# Varying a minibinder against a cupin domain protein

The target was a cupin type-2 domain-containing protein from Actinomycetota, possibly a single domain of it.

Target sequence: MTAFEFADGQRITVEASAPDFVFSAVLPPRHSGPPAHRHRHETEVFTVVSGRLLVRRGRERRLVLPGESVSVPPGTTHAFANPGDEPVRFRTVETPAGPLQEQLRALAAAPGRPPLRELARINAAHDLSFTVAGLPDGLQRALWWLLARAAR

The site comprised a largely hydrophobic helix near the end of the chain, neighboring loops and several arginines. The binder had 65 residues and three helices.

Starting binder: MTPREDLAYMFFRAMQYLKEQGEDPDEGLEYALREFAREHGESLDDLRRDLAATKRAHPEIMARL

Computed backbone of the complex, before any changes:
């Protein structure tokens, strides 16, 4: 069983790696989650098991309750958070599997500042699929590409 | 770390990398954008415009270089 534990208290347990990446996650109380981001090629479906997950999808905000799901299509900016006082447990299916599992492994292995060169190498191996909101995607892909060259 | 800080960090690290290679960061980024546009079929004019806008939006990065 593959699991990633993070310094901020997030835990991720891998259920399947291919052809889809399937994992469960636990987000501690009052956890702001990842920065808003996009996937060029992958659909993500979040299904809440317990607690409540606040999901932003584009301009839409939705509080996802146990038994409910939300789907994020490719190219759609999204983020999630736990604004509540109890942990949230949810399951994510990424279809098809993209860079995310490898990115999570790299982040968990390097607690502290993100290992940008390793993340860039992973992103380049997956057609520069991952971008963070706030920079134009074309420019951001060029920056990931440049940093991936630095990793050699 | 906030989304803005993550973006600033990524941009700063790319600029710092170019300086570590002994290059002028502005010239190095222009070269990288030309090569990236050629290899990936992206618009160089769009990339140049986006870079200029990003520099204006992040004076803190330019001050640290």
């Amino acid at each position: 069983m593959t699991a990633f534990e993070f310094a901020d208290g997030q835990r991720i347990t891998v259920e399947a790696s291919a052809p889809d990446f399937v994992f469960s996650a636990v987000l501690p109380p009052r956890h702001s989650g990842p920065p808003a981001h996009r996937h060029r090629h992958e659909t993500e479906v979040f299904t809440v098991v317990s607690g409540r997950l606040l999901v932003r999808r584009g301009r839409e905000r939705r509080l996802v309750l146990p038994g409910e799901s939300v789907s994020v299509p490719p190219g759609t900016t999204h983020a999630f958070a736990n604004p509540g006082d109890e942990p949230v447990r949810f399951r994510t299916v990424e279809t098809p599997a993209g860079p995310l599992q490898e990115q999570l492994r790299a982040l968990a292995a390097a607690p502290g500042r993100p290992p940008l060169r390793e993340l860039a190498r992973i992103n380049a191996a997956h057609d520069l699929s991952f971008t963070v909101a706030g920079l134009p995607d074309g420019l951001q892909r060029a920056l990931w590409w440049l940093l991936a060259r630095a990793a050699r | 770390m906030t989304p803005r800080e993550d973006l600033a960090y990524m941009f700063f690290r790319a600029m710092q990398y170019l300086k570590e290679q002994g290059e002028d960061p502005d010239e190095g980024l222009e070269y990288a954008l030309r090569e990236f546009a050629r290899e990936h079929g992206e618009s160089l004019d769009d990339l140049r415009r986006d870079l200029a806008a990003t520099k204006r939006a992040h004076p803190e990065i330019m001050a640290r270089l």

All structures and effects on binding were computational judgments from a predicted interface, not measurements. Each candidate was made from the template, the best design so far, and replaced it only by ranking higher. Mutations were always in the binder. Residues numbered above 65 belong to the target, and lower-numbered target residues are labeled.

## 1. Gly28 to Ala, Thr54 to Val

Gly28 had no steady partner, while Thr54 rested on Leu135. Together, the mutations were predicted to disfavor binding. The candidate could not be placed reliably on the target, so contacts offered no explanation.

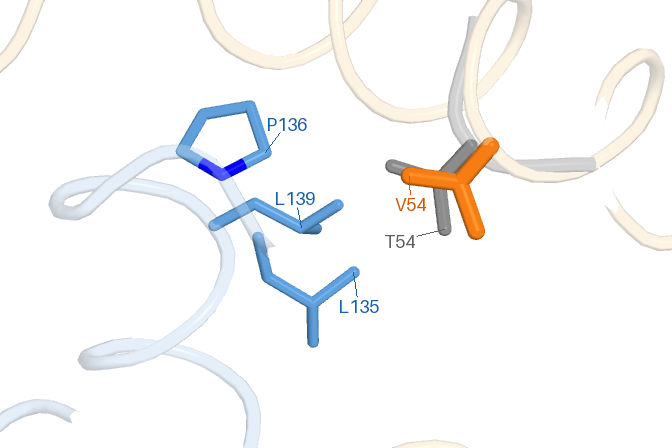
Thr54 to Val near target Leu135, Pro136 and Leu139, with the old side chain gray, the new one orange and the target blue. In every panel, a dashed line is a polar contact in that particular model; the text counts only contacts that most of the models share.

## 2. Pro3 to Ser, Ala32 to Val

Pro3 lay against target Pro35, and Ala32 against Leu146. Predicted binding stayed put. Ser3 only grazed the target, while Val32 added Trp145, so a loss and a gain may have canceled.

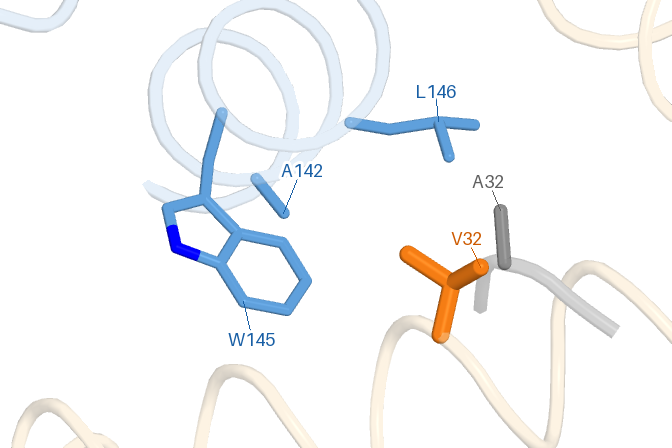
Ala32 to Val near target Ala142, Trp145 and Leu146.

## 3. Arg4 to Ser, Asp6 to Phe

In helix 1, Arg4 had no steady contact and Asp6 just brushed target Pro35. Modelled binding grew greatly, and this candidate became the template.

Phe6 nestled against Pro114, Leu116, Val132 and Trp144, whereas Ser4 hardly reached Leu135. An aromatic ring probably suited this hydrophobic patch better than a carboxylate, which is costly to strip of water, although neither mutation was tested alone.

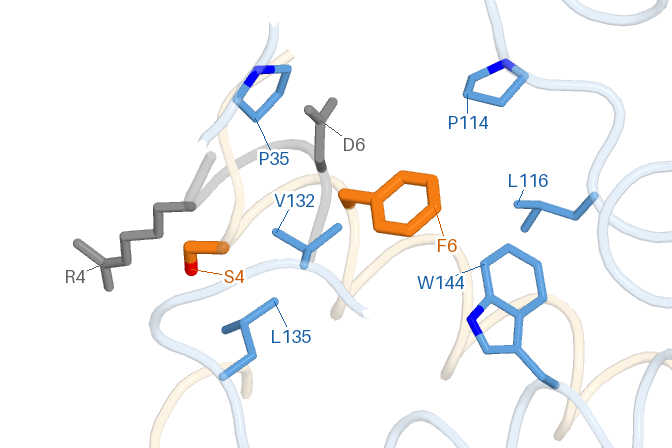
Asp6 to Phe and Arg4 to Ser near target Pro114, Leu116, Val132, Leu135 and Trp144.

## 4. Phe36 to Ser, His40 to Tyr

In helix 2, Phe36 covered Leu128, Arg141, Ala142 and Trp145, and His40 touched Trp145. Against the template, the pair lowered predicted affinity. Ser36 kept only Ala142. Tyr40 reached target Arg40 and Leu128 and hydrogen-bonded to Asp127, perhaps too little to replace the lost packing.

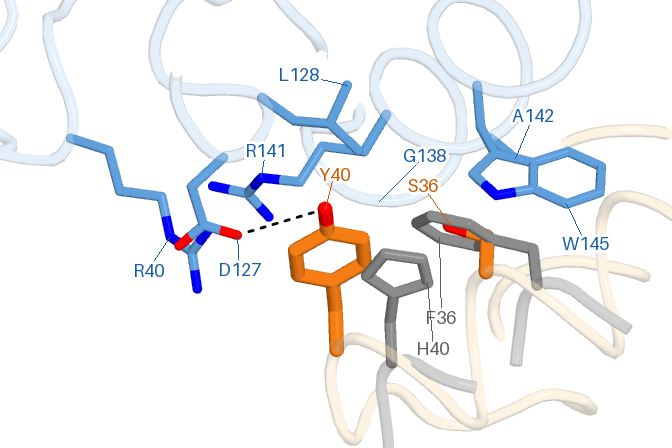
Phe36 to Ser and His40 to Tyr near target Arg40, Asp127, Ala142 and Trp145.

## 5. Met1 to Asn, Thr54 to Trp

Met1 skimmed target Pro35, Arg113 and Pro114, and Thr54 now just reached Leu139. Computed affinity trailed the template's by far. Asn1 found no partner and Trp54 met Leu135, while Phe6 lost Pro114 and Val132. The bulky tryptophan may have shifted the binder.

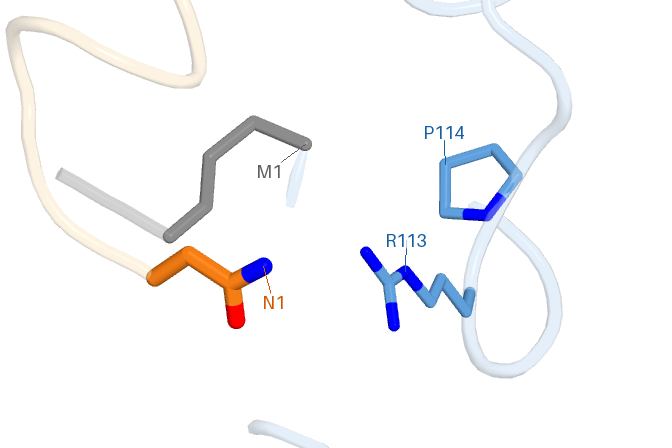
Met1 to Asn near target Arg113 and Pro114.

## 6. Pro3 to Ile, Leu47 to Gly

Pro3 sat on Val132 and Leu135, and Leu47 on Gly138. The variant's predicted affinity was much lower. Ile3 moved to target Pro35 and Ala36, and Gly47 made no steady contact. Glycine, besides lacking a side chain, may have loosened helix 3.

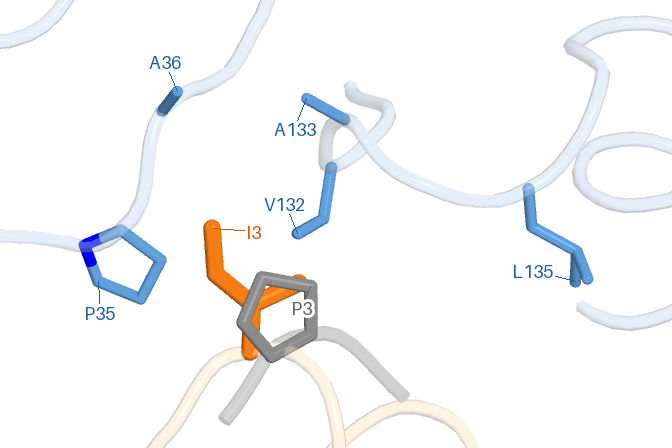
Pro3 to Ile near target Pro35, Ala36, Val132 and Leu135.

## 7. Glu35 to Lys, Leu47 to Lys

Glu35 leaned on Trp145, and Leu47 on Gly138. The mutations had a neutral influence on predicted binding. Lys35 kept Trp145, while Lys47 made only glancing contact. A new salt bridge from binder Glu23 to Arg149 may have offset one lost between Glu42 and Arg141.

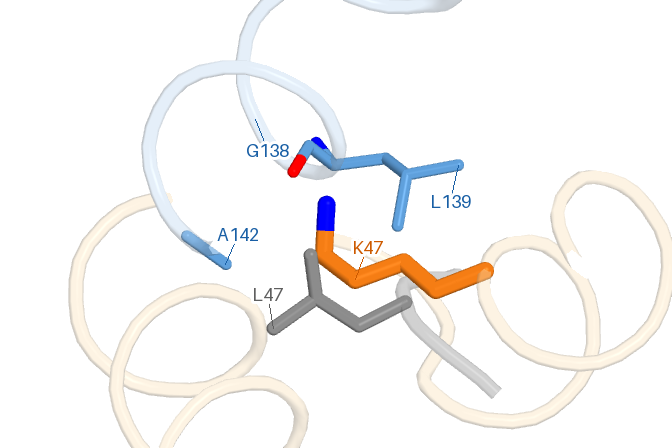
Leu47 to Lys near target Gly138, Leu139 and Ala142.

## 8. Arg13 to Asp, Tyr31 to Arg

Arg13 touched Leu116, and Tyr31 had no steady partner. Predicted binding went up, and both mutations entered the template.

Asp13 kept Leu116, added Leu147 and formed a salt bridge with Arg117, while Arg31 stayed unengaged. In the starting design, Arg13 had lain close to the likewise positive Arg117, so relief of repulsion was a plausible cause, though not an isolated one.

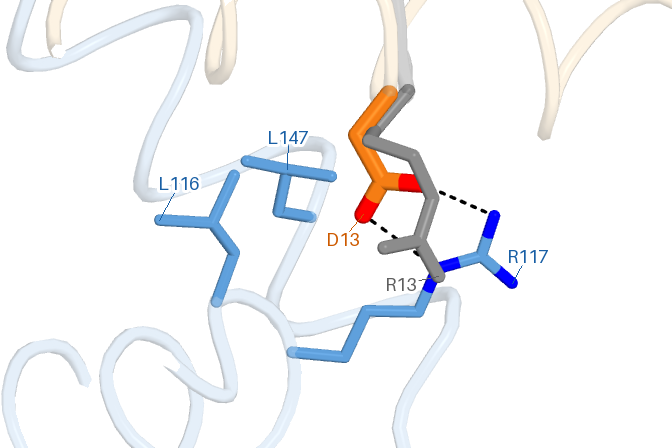
Arg13 to Asp near target Leu116, Arg117 and Leu147.

## 9. Tyr9 to Glu, Asp13 to Asn

Tyr9 touched Leu116 and hydrogen-bonded to Arg113 and the Pro114 backbone; Asp13 paired with Arg117. Modelled binding strength persisted. Asn13 lost that salt bridge, but Glu9 formed one with Arg113, possibly compensating.

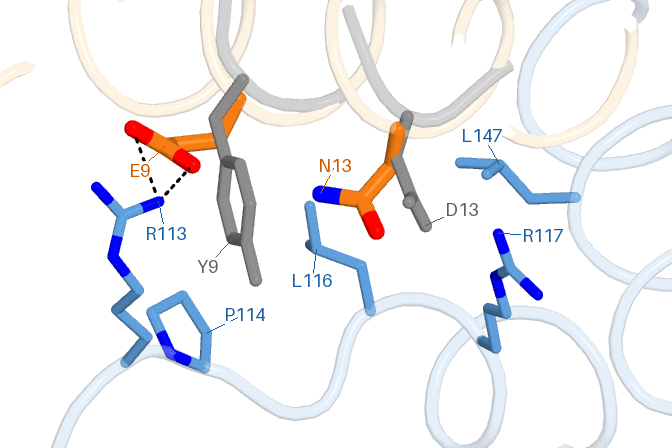
Tyr9 to Glu and Asp13 to Asn near target Arg113, Leu116 and Arg117.

## 10. Tyr9 to Glu, Phe36 to Tyr

Tyr9 lay along Arg113, Pro114 and Leu116, and Phe36 spanned Leu128, Arg141, Ala142 and Trp145. The pair kept predicted affinity at baseline. Glu9 again paired with Arg113. Tyr36 lost Leu128 but hydrogen-bonded to Arg141, apparently an even trade.

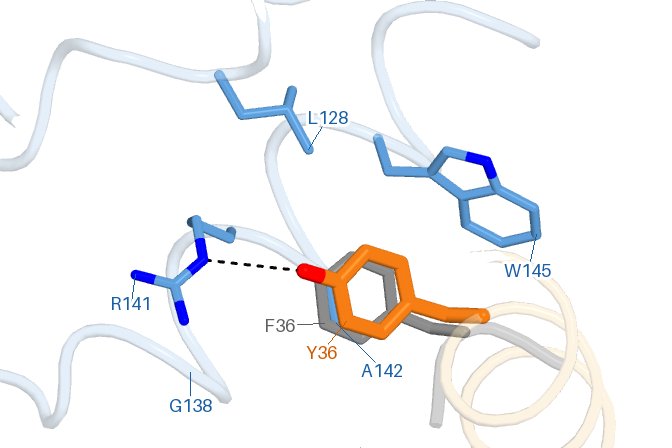
Phe36 to Tyr near target Leu128, Arg141 and Trp145.

## 11. Tyr17 to His, Glu35 to Pro

Tyr17 contacted Leu146 and Ala150, while Glu35 touched Trp145 and paired with Arg149. Computed affinity fell short of the template's. His17 kept only Ala150, and Pro35 lost the salt bridge. Proline lacks a backbone hydrogen-bond donor and may also have distorted helix 2.

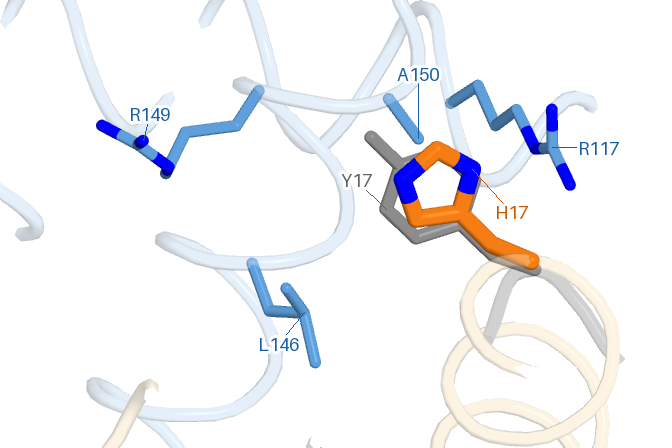
Tyr17 to His near target Leu146, Arg149 and Ala150.

## 12. Glu20 to Arg, Glu42 to Gly

Glu20 formed a salt bridge with Arg117, and the loop residue Glu42 formed one with Arg141. Predicted affinity was about the same. Both bridges vanished, and Arg20 faced the like charge of Arg117, suggesting that these pairings contributed little.

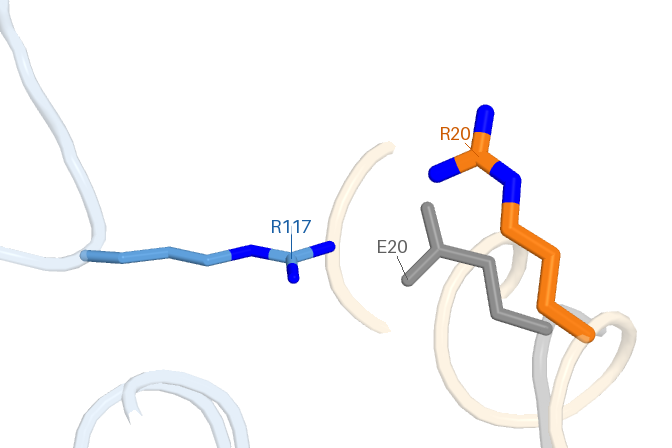
Glu20 to Arg near target Arg117.

## 13. Tyr17 to Ile, Asp50 to Val

Tyr17 rested on Leu146 and Ala150, and Asp50 on Pro136 and Leu139. The mutations strongly disfavored modelled binding. Ile17 met Arg117, Leu147 and Ala150, Val50 kept only Leu139, and Tyr9 lost Pro114 and Leu116. These shifts did not clearly explain so large a drop, though both new residues are beta-branched and may have strained their helices.

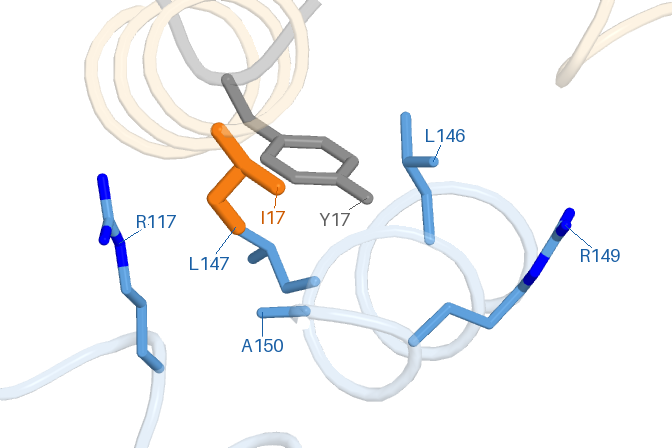
Tyr17 to Ile near target Arg117, Leu146, Leu147 and Ala150.

## 14. Leu7 to Val, Phe36 to Val

Leu7 touched Gly134, Leu135 and Gln140, and Phe36 covered its patch around Ala142. Predicted binding held steady. Val7 kept Leu135, and Val36 kept Arg141 and Ala142, so a ring at position 36 seemed dispensable.

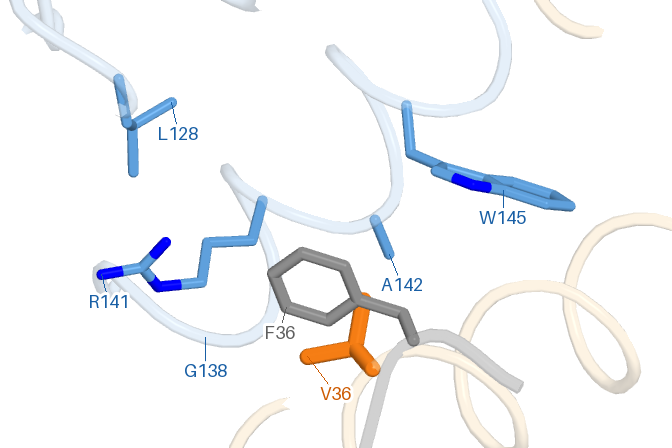
Phe36 to Val near target Arg141, Ala142 and Trp145.

## 15. Tyr17 to Ser, Glu35 to Met

Tyr17 met Leu146 and Ala150, and Glu35 met Trp145 and Arg149. The expected strength of binding persisted. Ser17 scarcely reached the target, and Met35 kept Trp145 without the salt bridge. Losing the ring or that bridge was therefore unlikely to explain candidates 11 and 13 by itself.

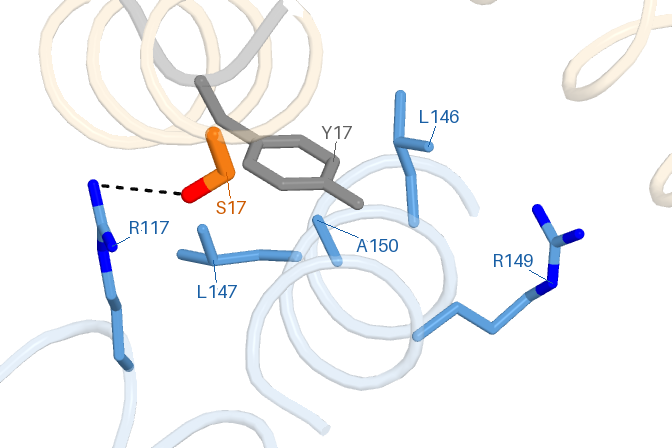
Tyr17 to Ser near target Arg117, Leu147 and Ala150.

## 16. Glu42 to Asp, Asp50 to Pro

Glu42 paired with Arg141, and Asp50 lay on Pro136 and Leu139. The mutations left computed affinity at baseline. Asp42 preserved the salt bridge, and Pro50 touched Leu135 and Leu139, apparently an adequate substitute despite proline's usual cost in helices.

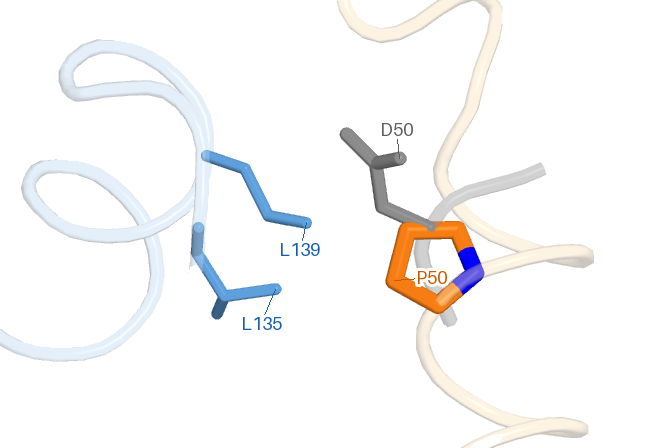
Asp50 to Pro near target Leu135 and Leu139, with the old binder laid onto the new pose.

## 17. Asp13 to Tyr, Phe36 to Val

Asp13 paired with Arg117, and Phe36 sat over Ala142 and its neighbors. Predicted affinity trailed the template's. Tyr13 touched Leu116 and hydrogen-bonded to Arg113 but formed no salt bridge; Val36 lost Leu128. Because Val36 had been tolerated in candidate 14, position 13 was the likelier cause.

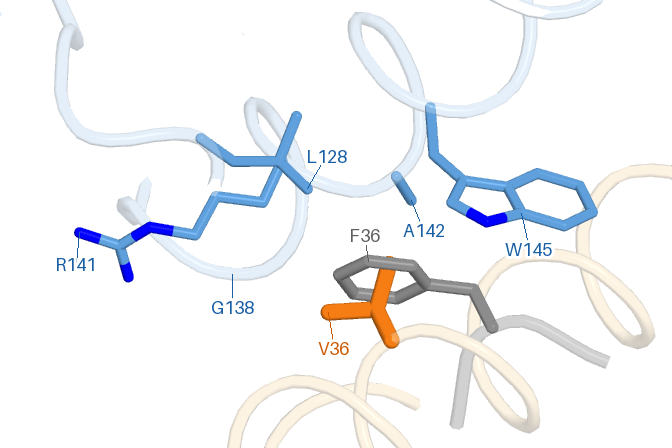
Phe36 to Val near target Leu128, Arg141 and Trp145.

## 18. Phe11 to Leu, Phe36 to Glu

Phe11 only brushed Leu143, while Phe36 contacted Leu128, Arg141, Ala142 and Trp145. The variant's predicted affinity was higher, and it became the template.

Leu11 settled against Leu143. Glu36 lay along Gly138, Arg141 and Ala142 and formed a salt bridge with Arg141, while Asp13 gained one with Arg113. Closer hydrophobic fit, better charge matching or both could have been responsible.

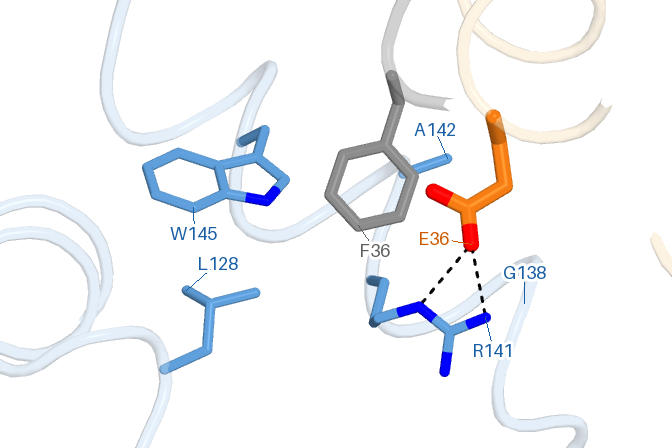
Phe36 to Glu near target Gly138, Arg141 and Ala142.

## The best design

Candidate 18 ranked highest, with predicted binding far above the start. It carried Ser4, Phe6, Leu11, Asp13, Arg31 and Glu36, and its interface was modelled with confidence.

Final binder: MTPSEFLAYMLFDAMQYLKEQGEDPDEGLERALREEAREHGESLDDLRRDLAATKRAHPEIMARL

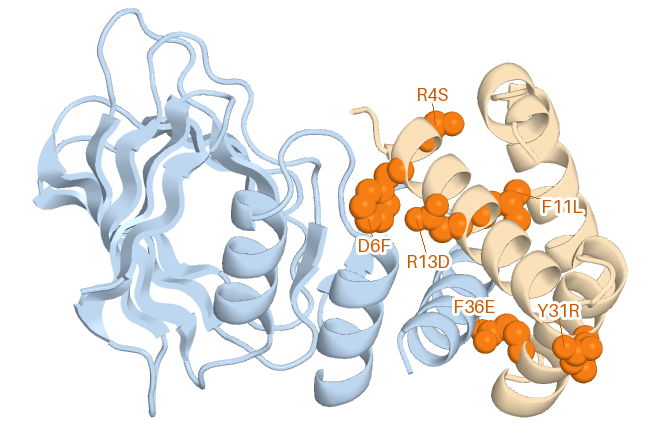
The final complex, with the target pale blue, the binder pale orange and side chains that differ from the start as orange spheres.

## What this target wants from a binder

The predictions favored a hydrophobic face on helix 1: an aromatic ring at position 6 against Leu116, Val132 and Trp144, with Met10, Leu11, Ala14 and Leu18 along the target's Leu143, Leu146 and Leu147. In helix 3, Leu47 and Leu51 covered Gly138 and Leu139.

Around that core, they favored acidic side chains at position 13, near Arg113 and Arg117, and position 36, near Arg141. Salt bridges from positions 20, 35 and 42 appeared optional.

Disfavored designs included those with arginine or tyrosine at 13, histidine or isoleucine at 17, proline at 35, serine at 36, glycine at 47, valine at 50, and valine or tryptophan at 54. Because mutations always came in pairs, each single-position preference remained an inference.